# Shaping a minibinder against a plant cysteine proteinase inhibitor

The target, a cysteine proteinase inhibitor from a flowering plant: MAEEEQDQQPSMPLAGGVFDAPAGSENDLRTIELARFAVAEHNSKANAKVEFERLVKVRQQVVGGFMHYLTMEVKEGGVKKLYEAQVWERAWENFKQLQEFNPVEGTA

The starting binder, 90 residues long: QSEEEARKDAEALRKLFTEMYEVMVKKGVDEGAAKHFVVLHSVLVELWLEERVYLEQLLELFKDMRKSSSKEMQKVLDRAIAKIEKILAQ

Folding the sequences together gives this model.
Amino acid sequence: MAEEEQDQQPSMPLAGGVFDAPAGSENDLRTIELARFAVAEHNSKANAKVEFERLVKVRQQVVGGFMHYLTMEVKEGGVKKLYEAQVWERAWENFKQLQEFNPVEGTA
Amino acid sequence: QSEEEARKDAEALRKLFTEMYEVMVKKGVDEGAAKHFVVLHSVLVELWLEERVYLEQLLELFKDMRKSSSKEMQKVLDRAIAKIEKILAQ
């Protein structure tokens, strides 16, 4: 069984385990809004032209709010690709921030 | 007994999540985001029936949320925190 770890991070939120989002989250309007936000932020920051197509898998993690792990099908240069975005949300503050946006390795 | 108590405790927490939703909307949080927040916390309560660590995660989240919340929300959060702490003290 996993060993218990003390919270030793002074100013950072305690991070918990990653879990699957509720069934149907890949079609949930708010979750899709977070995915579209991630694509828009990435495009702006990286001067890219990624086009969101659909969510494939959603996982979450409690980290001072929720970290959303959004696996999505996108088009980039006319080619379908899989990306994973990590979006940190503190809903009670109307706060969201893109943390990561990376291609997913896969053999589809 | 303990499964029945856990189920009653989960329902009490879900009721508090509905109160959190109402306060969030009242304070100008986007309704879609507030609704989604309630759904996600309801999932954590269901996971709690399987593993205690998810209830500990809820506790830490609500303590952090409290730091940046209005007095009205703090009252709801204090009830949720107290409920969770009582369950964890068993």

The site offers a nonpolar surface built from target Phe19, Val62, Phe66 and Trp92, with charged Arg30, Arg90 and Glu93 nearby. The binder meets it mainly through helices 2 and 3. Nothing here is measured: every structure and outcome is a computed prediction. Each step is compared with the current lead, initially the starting binder.

## Step 1: His36Leu and Ser69Pro

The takeaway for His36Leu with Ser69Pro is that predicted binding deteriorates. In helix 2, leucine keeps histidine's contact with target Arg30 but cannot hydrogen bond to Thr31. Beside the new loop proline, binder Ser68 loses its hydrogen bonds to target Trp92 and Glu93, perhaps because proline constrains the backbone.

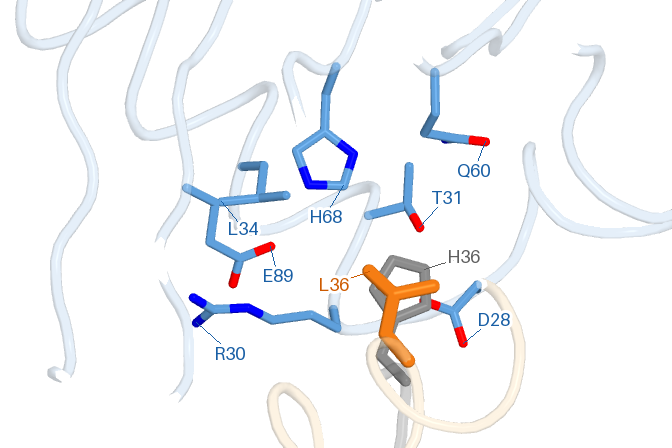
His36Leu near target Arg30 and Thr31, with the old side chain gray, the new one orange and target residues blue. Throughout, dashed lines are the polar contacts of just the one model drawn; only those that persist from model to model count as bonds in the text.

## Step 2: His36Glu and Met65His

Following His36Glu and Met65His, the modelled complex shows severely impaired binding. No reliable pose emerges, so the new contacts are unknown. Replacing the helix 3 methionine that lies against target Trp92 may cost nonpolar packing, but either substitution could be responsible.

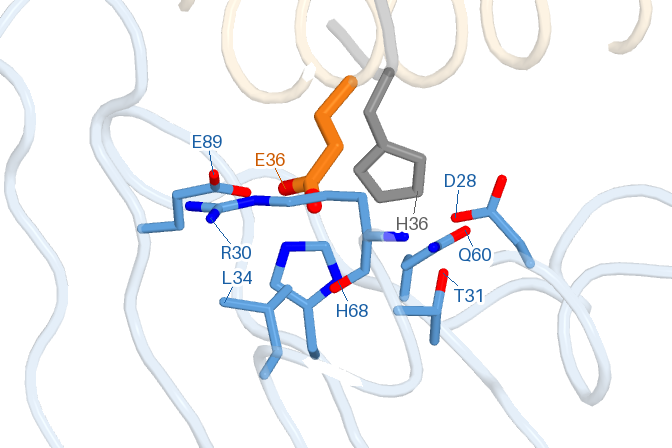
His36Glu, overlaid on the earlier pose, near target Arg30 and Thr31.

## Step 3: Glu60Ala and Asp64Thr

The Glu60Ala, Asp64Thr variant has lower predicted affinity than the current lead. Helix 3 gives up two contacts: alanine no longer holds target Leu14, and neutral threonine cannot replace the salt bridge to target Arg90.

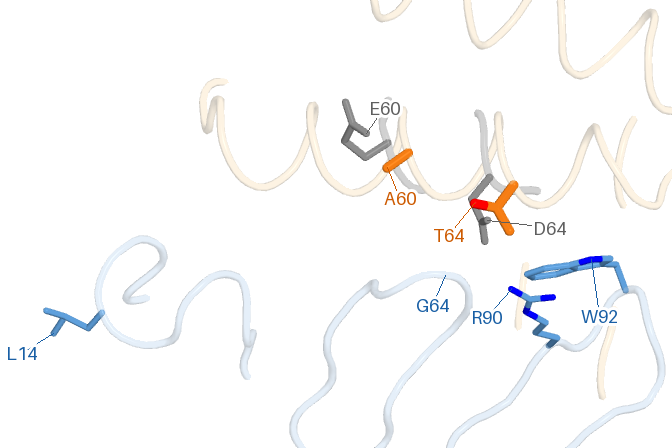
Glu60Ala and Asp64Thr with target Leu14 and Arg90.

## Step 4: Ala33Gly and Asp64Met

Ala33Gly with Asp64Met is predicted to weaken binding greatly. The salt bridge to target Arg90 disappears again, and glycine lacks the methyl group that rested on target Arg30. Its flexibility may also destabilize helix 2.

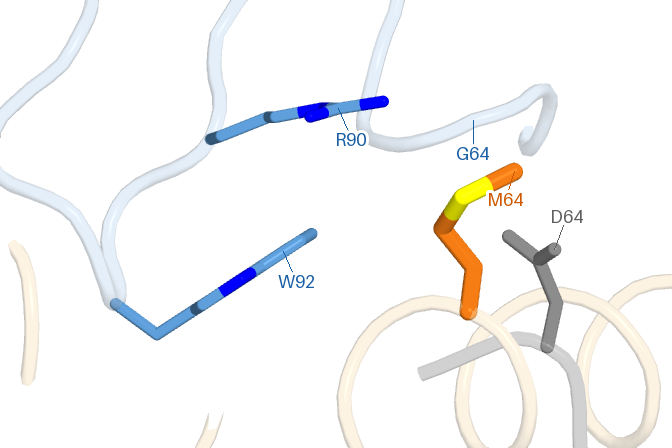
Asp64Met beside target Gly64, Arg90 and Trp92.

## Step 5: Tyr54Val

The bottom line on Tyr54Val is poorer predicted binding. This helix 3 tyrosine only grazes target Phe19, and valine makes no lasting contact. So small a contact change does not readily explain the result.

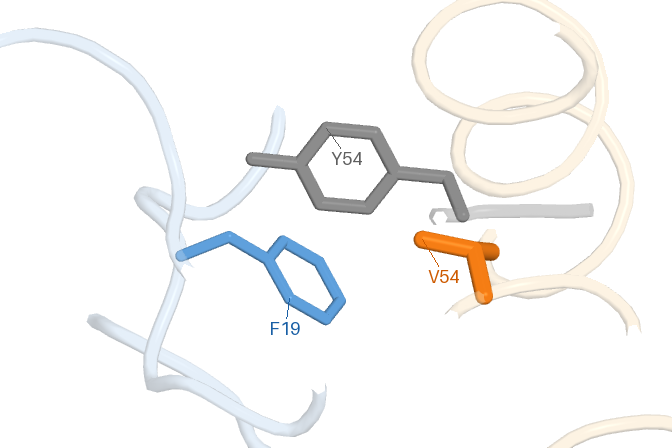
Tyr54Val and target Phe19.

## Step 6: Ala33Asn

With Ala33Asn, predicted binding deteriorates. Asparagine brushes several target residues without reproducing alanine's packing on target Arg30, and a new salt bridge from binder Asp30 to that arginine does not compensate. Alanine's small, helix-favoring side chain seems the better fit.

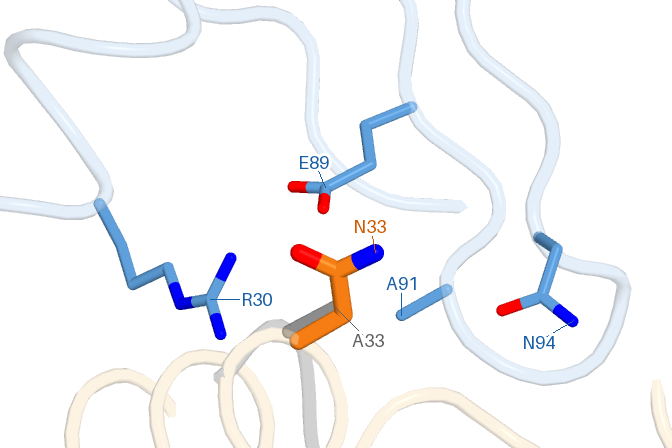
Ala33Asn among target Arg30, Glu89, Ala91 and Asn94.

## Step 7: Met24Glu and Ser68Tyr

After Met24Glu and Ser68Tyr, the complex shows much poorer computed binding, with no dependable pose. In the lead, both positions engage target Trp92: Met24 packs from helix 1, and Ser68 hydrogen bonds from helix 3. Adding charge at one and bulk at the other plausibly disrupts that arrangement.

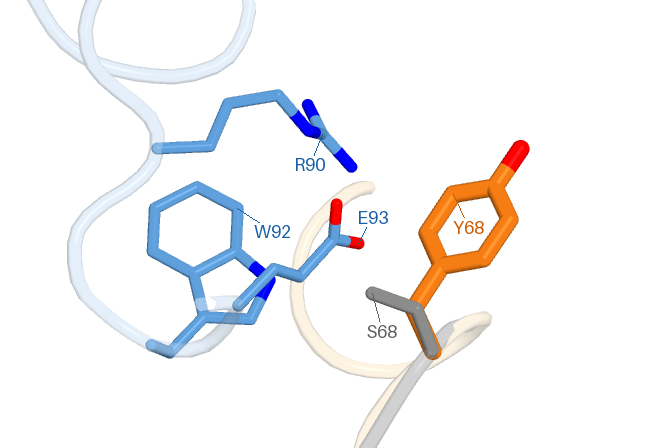
Ser68Tyr, overlaid on the earlier pose, with target Arg90, Trp92 and Glu93.

## Step 8: Leu44Tyr and Tyr54Met

The Leu44Tyr, Tyr54Met variant has about the same predicted affinity as the current lead. In helix 2, Tyr44 retains target Phe19 and Phe66, loses Val62, and adds hydrogen bonds to target Gln60 and the Asp20 backbone. Binder Met54 settles against target Phe19. Gains and losses may cancel, and the starting binder remains the lead.

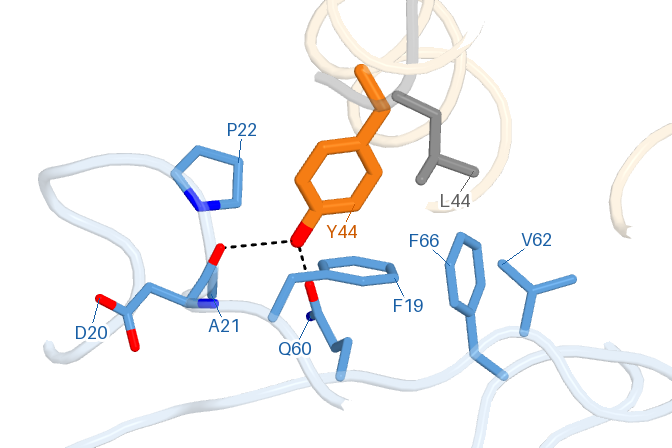
Leu44Tyr among target Phe19, Asp20, Gln60 and Phe66.

## Step 9: His36Leu

His36Leu alone improves predicted binding and is carried forward. Leucine gives up the hydrogen bond to target Thr31 but still lies against Arg30, whose aliphatic stem may prefer a nonpolar partner. Comparison with step 1 now points to Ser69Pro as the damaging substitution there.

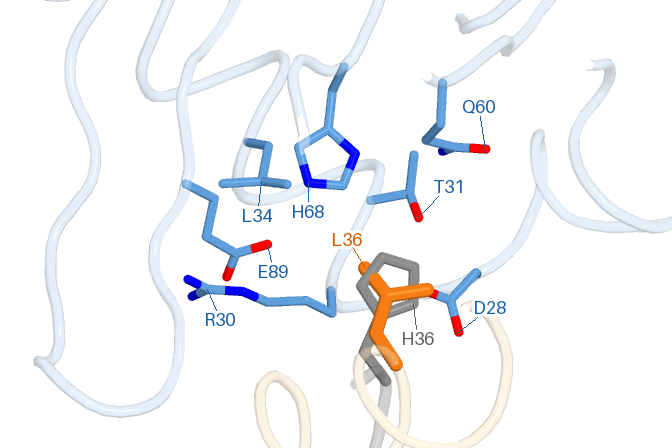
His36Leu beside target Arg30, Thr31 and Leu34.

## Step 10: Gln57Ile

For Gln57Ile, the result is poorer predicted binding. The helix 3 glutamine rests on target Gly16, whereas isoleucine only skims that loop. Binder Val43 and Leu47 also lose target Phe19, suggesting that the effect spreads to helix 2.

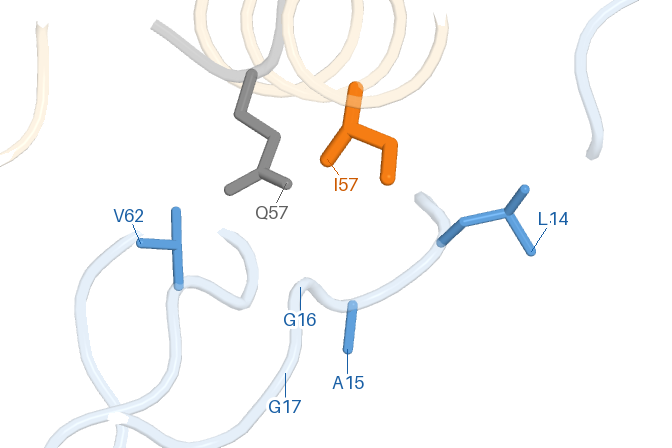
Gln57Ile near target Leu14, Ala15 and Gly16.

## Step 11: Leu36His and Glu60Tyr

The takeaway for Leu36His with Glu60Tyr is that predicted binding deteriorates sharply. Histidine regains its hydrogen bond to target Thr31, and tyrosine contacts target Leu14 as glutamate did, but binder Leu47 loses target Phe19. Undoing step 9 probably explains part of the drop.

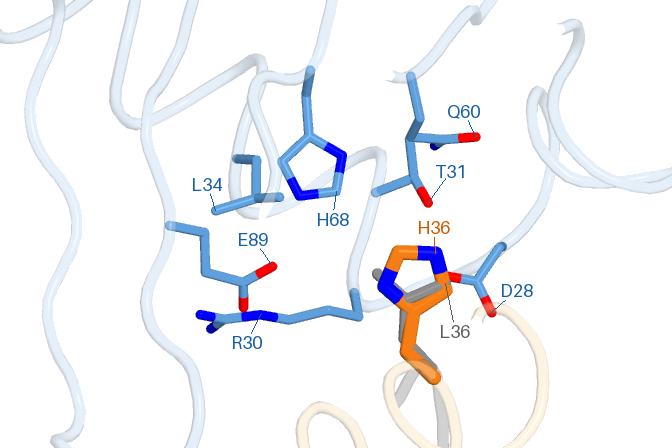
Leu36His beside target Arg30 and Thr31.

## Step 12: Leu61Asp and Lys71Pro

Following Leu61Asp and Lys71Pro, the modelled complex shows improved binding, and both join the lead. In helix 3, Leu61 touched target Val62, Gly64, Gly65, Phe66 and Trp92. Aspartate keeps the Val62 packing and hydrogen bonds to the Gly65 backbone; an exposed loop amide is a natural partner for a carboxylate. Binder position 71, in helix 4, has no persistent contact before or after, but proline could act through the fold, so the credit cannot be divided.

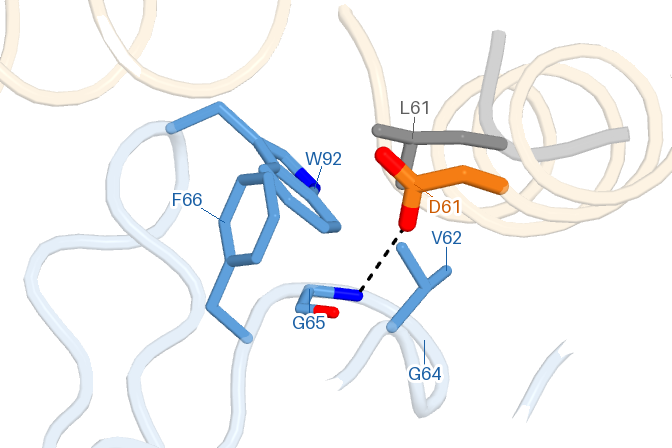
Leu61Asp with target Val62, Gly65 and Trp92.

## Step 13: Leu40Tyr and Met65Arg

The Leu40Tyr, Met65Arg variant has far lower predicted affinity, and its pose changes. In helix 2, Tyr40 leaves target Gln60 and hydrogen bonds to the backbone of target Gly64 and Gly65. Binder Arg65 trades packing on target Trp92 for a salt bridge to Glu93. The new polar contacts apparently cannot make up for the original fit.

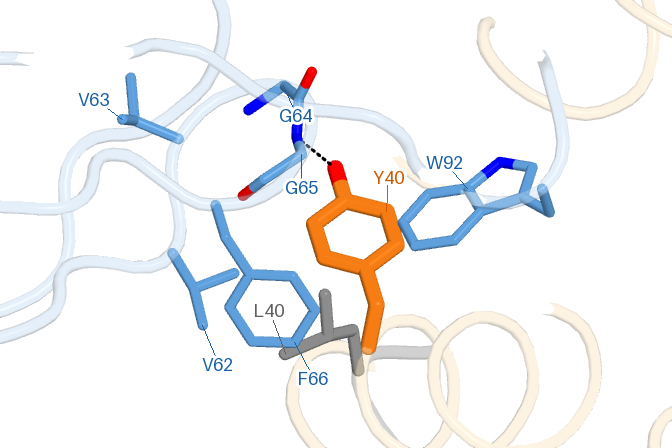
Leu40Tyr, with the old binder overlaid on the new pose, near target Gly64, Gly65 and Phe66.

## Step 14: Lys15Glu and Gln57Ile

Lys15Glu with Gln57Ile improves predicted binding, and both are kept. In this background Gln57 lies against target Leu14, while isoleucine packs against target Gly16 and Val62. Binder position 15, in helix 1, makes no stable target contact with either side chain. The contrast with step 10 could reflect Glu15's charge or a fit altered by the step 12 substitutions.

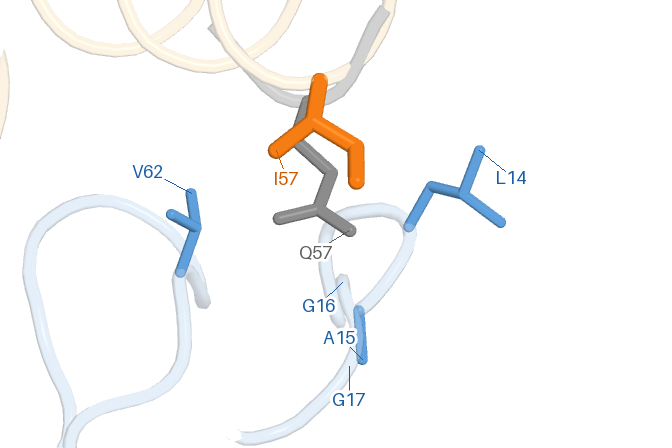
Gln57Ile near target Leu14, Gly16 and Val62.

## Step 15: Leu40Tyr and Ser68Ala

The bottom line on Leu40Tyr with Ser68Ala is much poorer predicted binding, without a trustworthy pose. Alanine lacks the hydroxyl of Ser68, which in the lead hydrogen bonds to target Arg90, Trp92 and Glu93. Tyrosine may be too large for leucine's place against target Gln60 and Phe66.

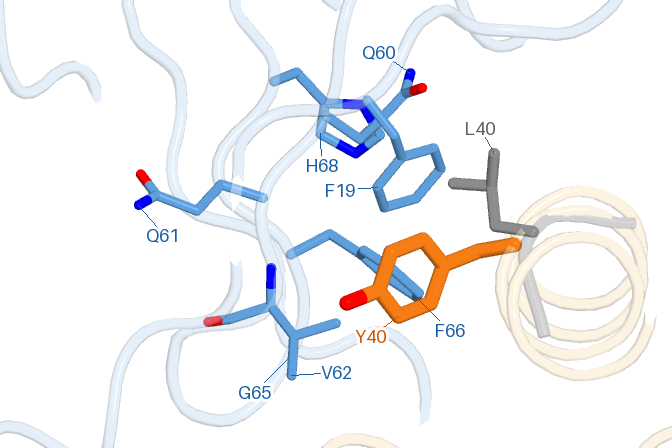
Leu40Tyr, overlaid on the earlier pose, near target Gln60 and Phe66.

## Step 16: Leu47Trp and Asp61Ile

With Leu47Trp and Asp61Ile, predicted binding falls steeply, and the binder cannot be placed with confidence. Isoleucine's side chain cannot hydrogen bond to target Gly65, and tryptophan may crowd the spot where helix 2 meets target Phe19.

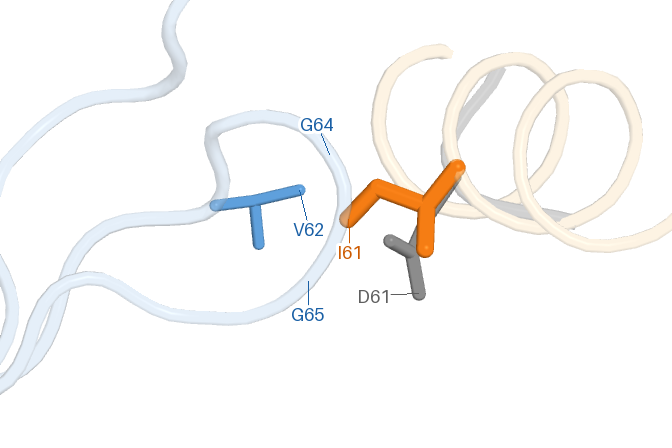
Asp61Ile, overlaid on the earlier pose, with target Val62, Gly64 and Gly65.

## Step 17: Phe37Tyr and Met65Tyr

Following Phe37Tyr and Met65Tyr, computed binding is severely impaired and the pose is uncertain. In the lead, Phe37 of helix 2 contacts target Ala91 and joins binder Met65 against target Trp92. That cluster may have no room for an extra hydroxyl or another ring.

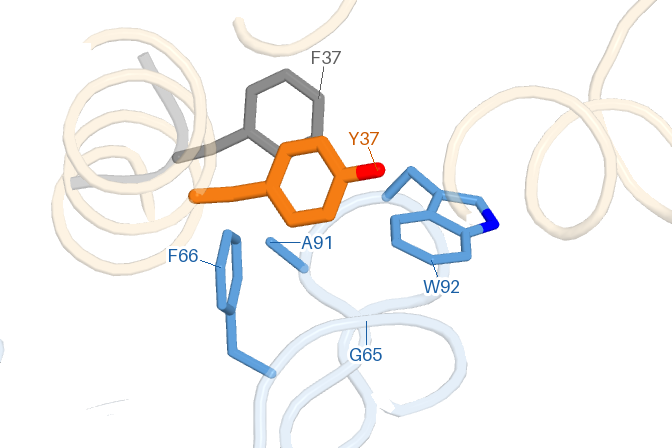
Phe37Tyr, overlaid on the earlier pose, beside target Ala91 and Trp92.

## What this target wants

The best design is the step 14 lead, carrying Lys15Glu, His36Leu, Gln57Ile, Leu61Asp and Lys71Pro. It is predicted to bind far better than the start, through a confidently modelled interface.

Its sequence: QSEEEARKDAEALRELFTEMYEVMVKKGVDEGAAKLFVVLHSVLVELWLEERVYLEILLEDFKDMRKSSSPEMQKVLDRAIAKIEKILAQ

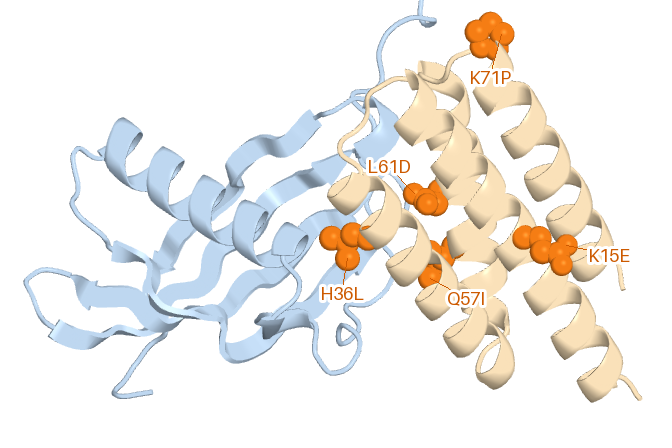
The final complex, with the target pale blue, the binder pale orange and the side chains that differ from the start as orange spheres.

The predictions favor a nonpolar core. Binder Met24, Val29, Phe37 and Met65 gather around target Trp92, while binder Leu40, Val43, Leu44 and Leu47 cover the surface around target Phe19, Val62 and Phe66. Position 44 also tolerates tyrosine, at least alongside Met54. Against target Arg30, they favor a small alanine at binder position 33 and leucine at 36. Isoleucine at 57 is favored only in company with Glu15, Asp61 and Pro71.

Around this core, the favored design uses short polar side chains: Asp61 for the target Gly65 backbone, Asp64 for target Arg90, and Ser68 for target Arg90, Trp92 and Glu93.

The predictions argue against asparagine at binder position 33, valine at 54 and proline at 69. They also discourage tyrosine at 37 or 40 and replacing Met24, Asp64, Met65 or Ser68, though these warnings rest on paired substitutions whose individual effects remain unresolved.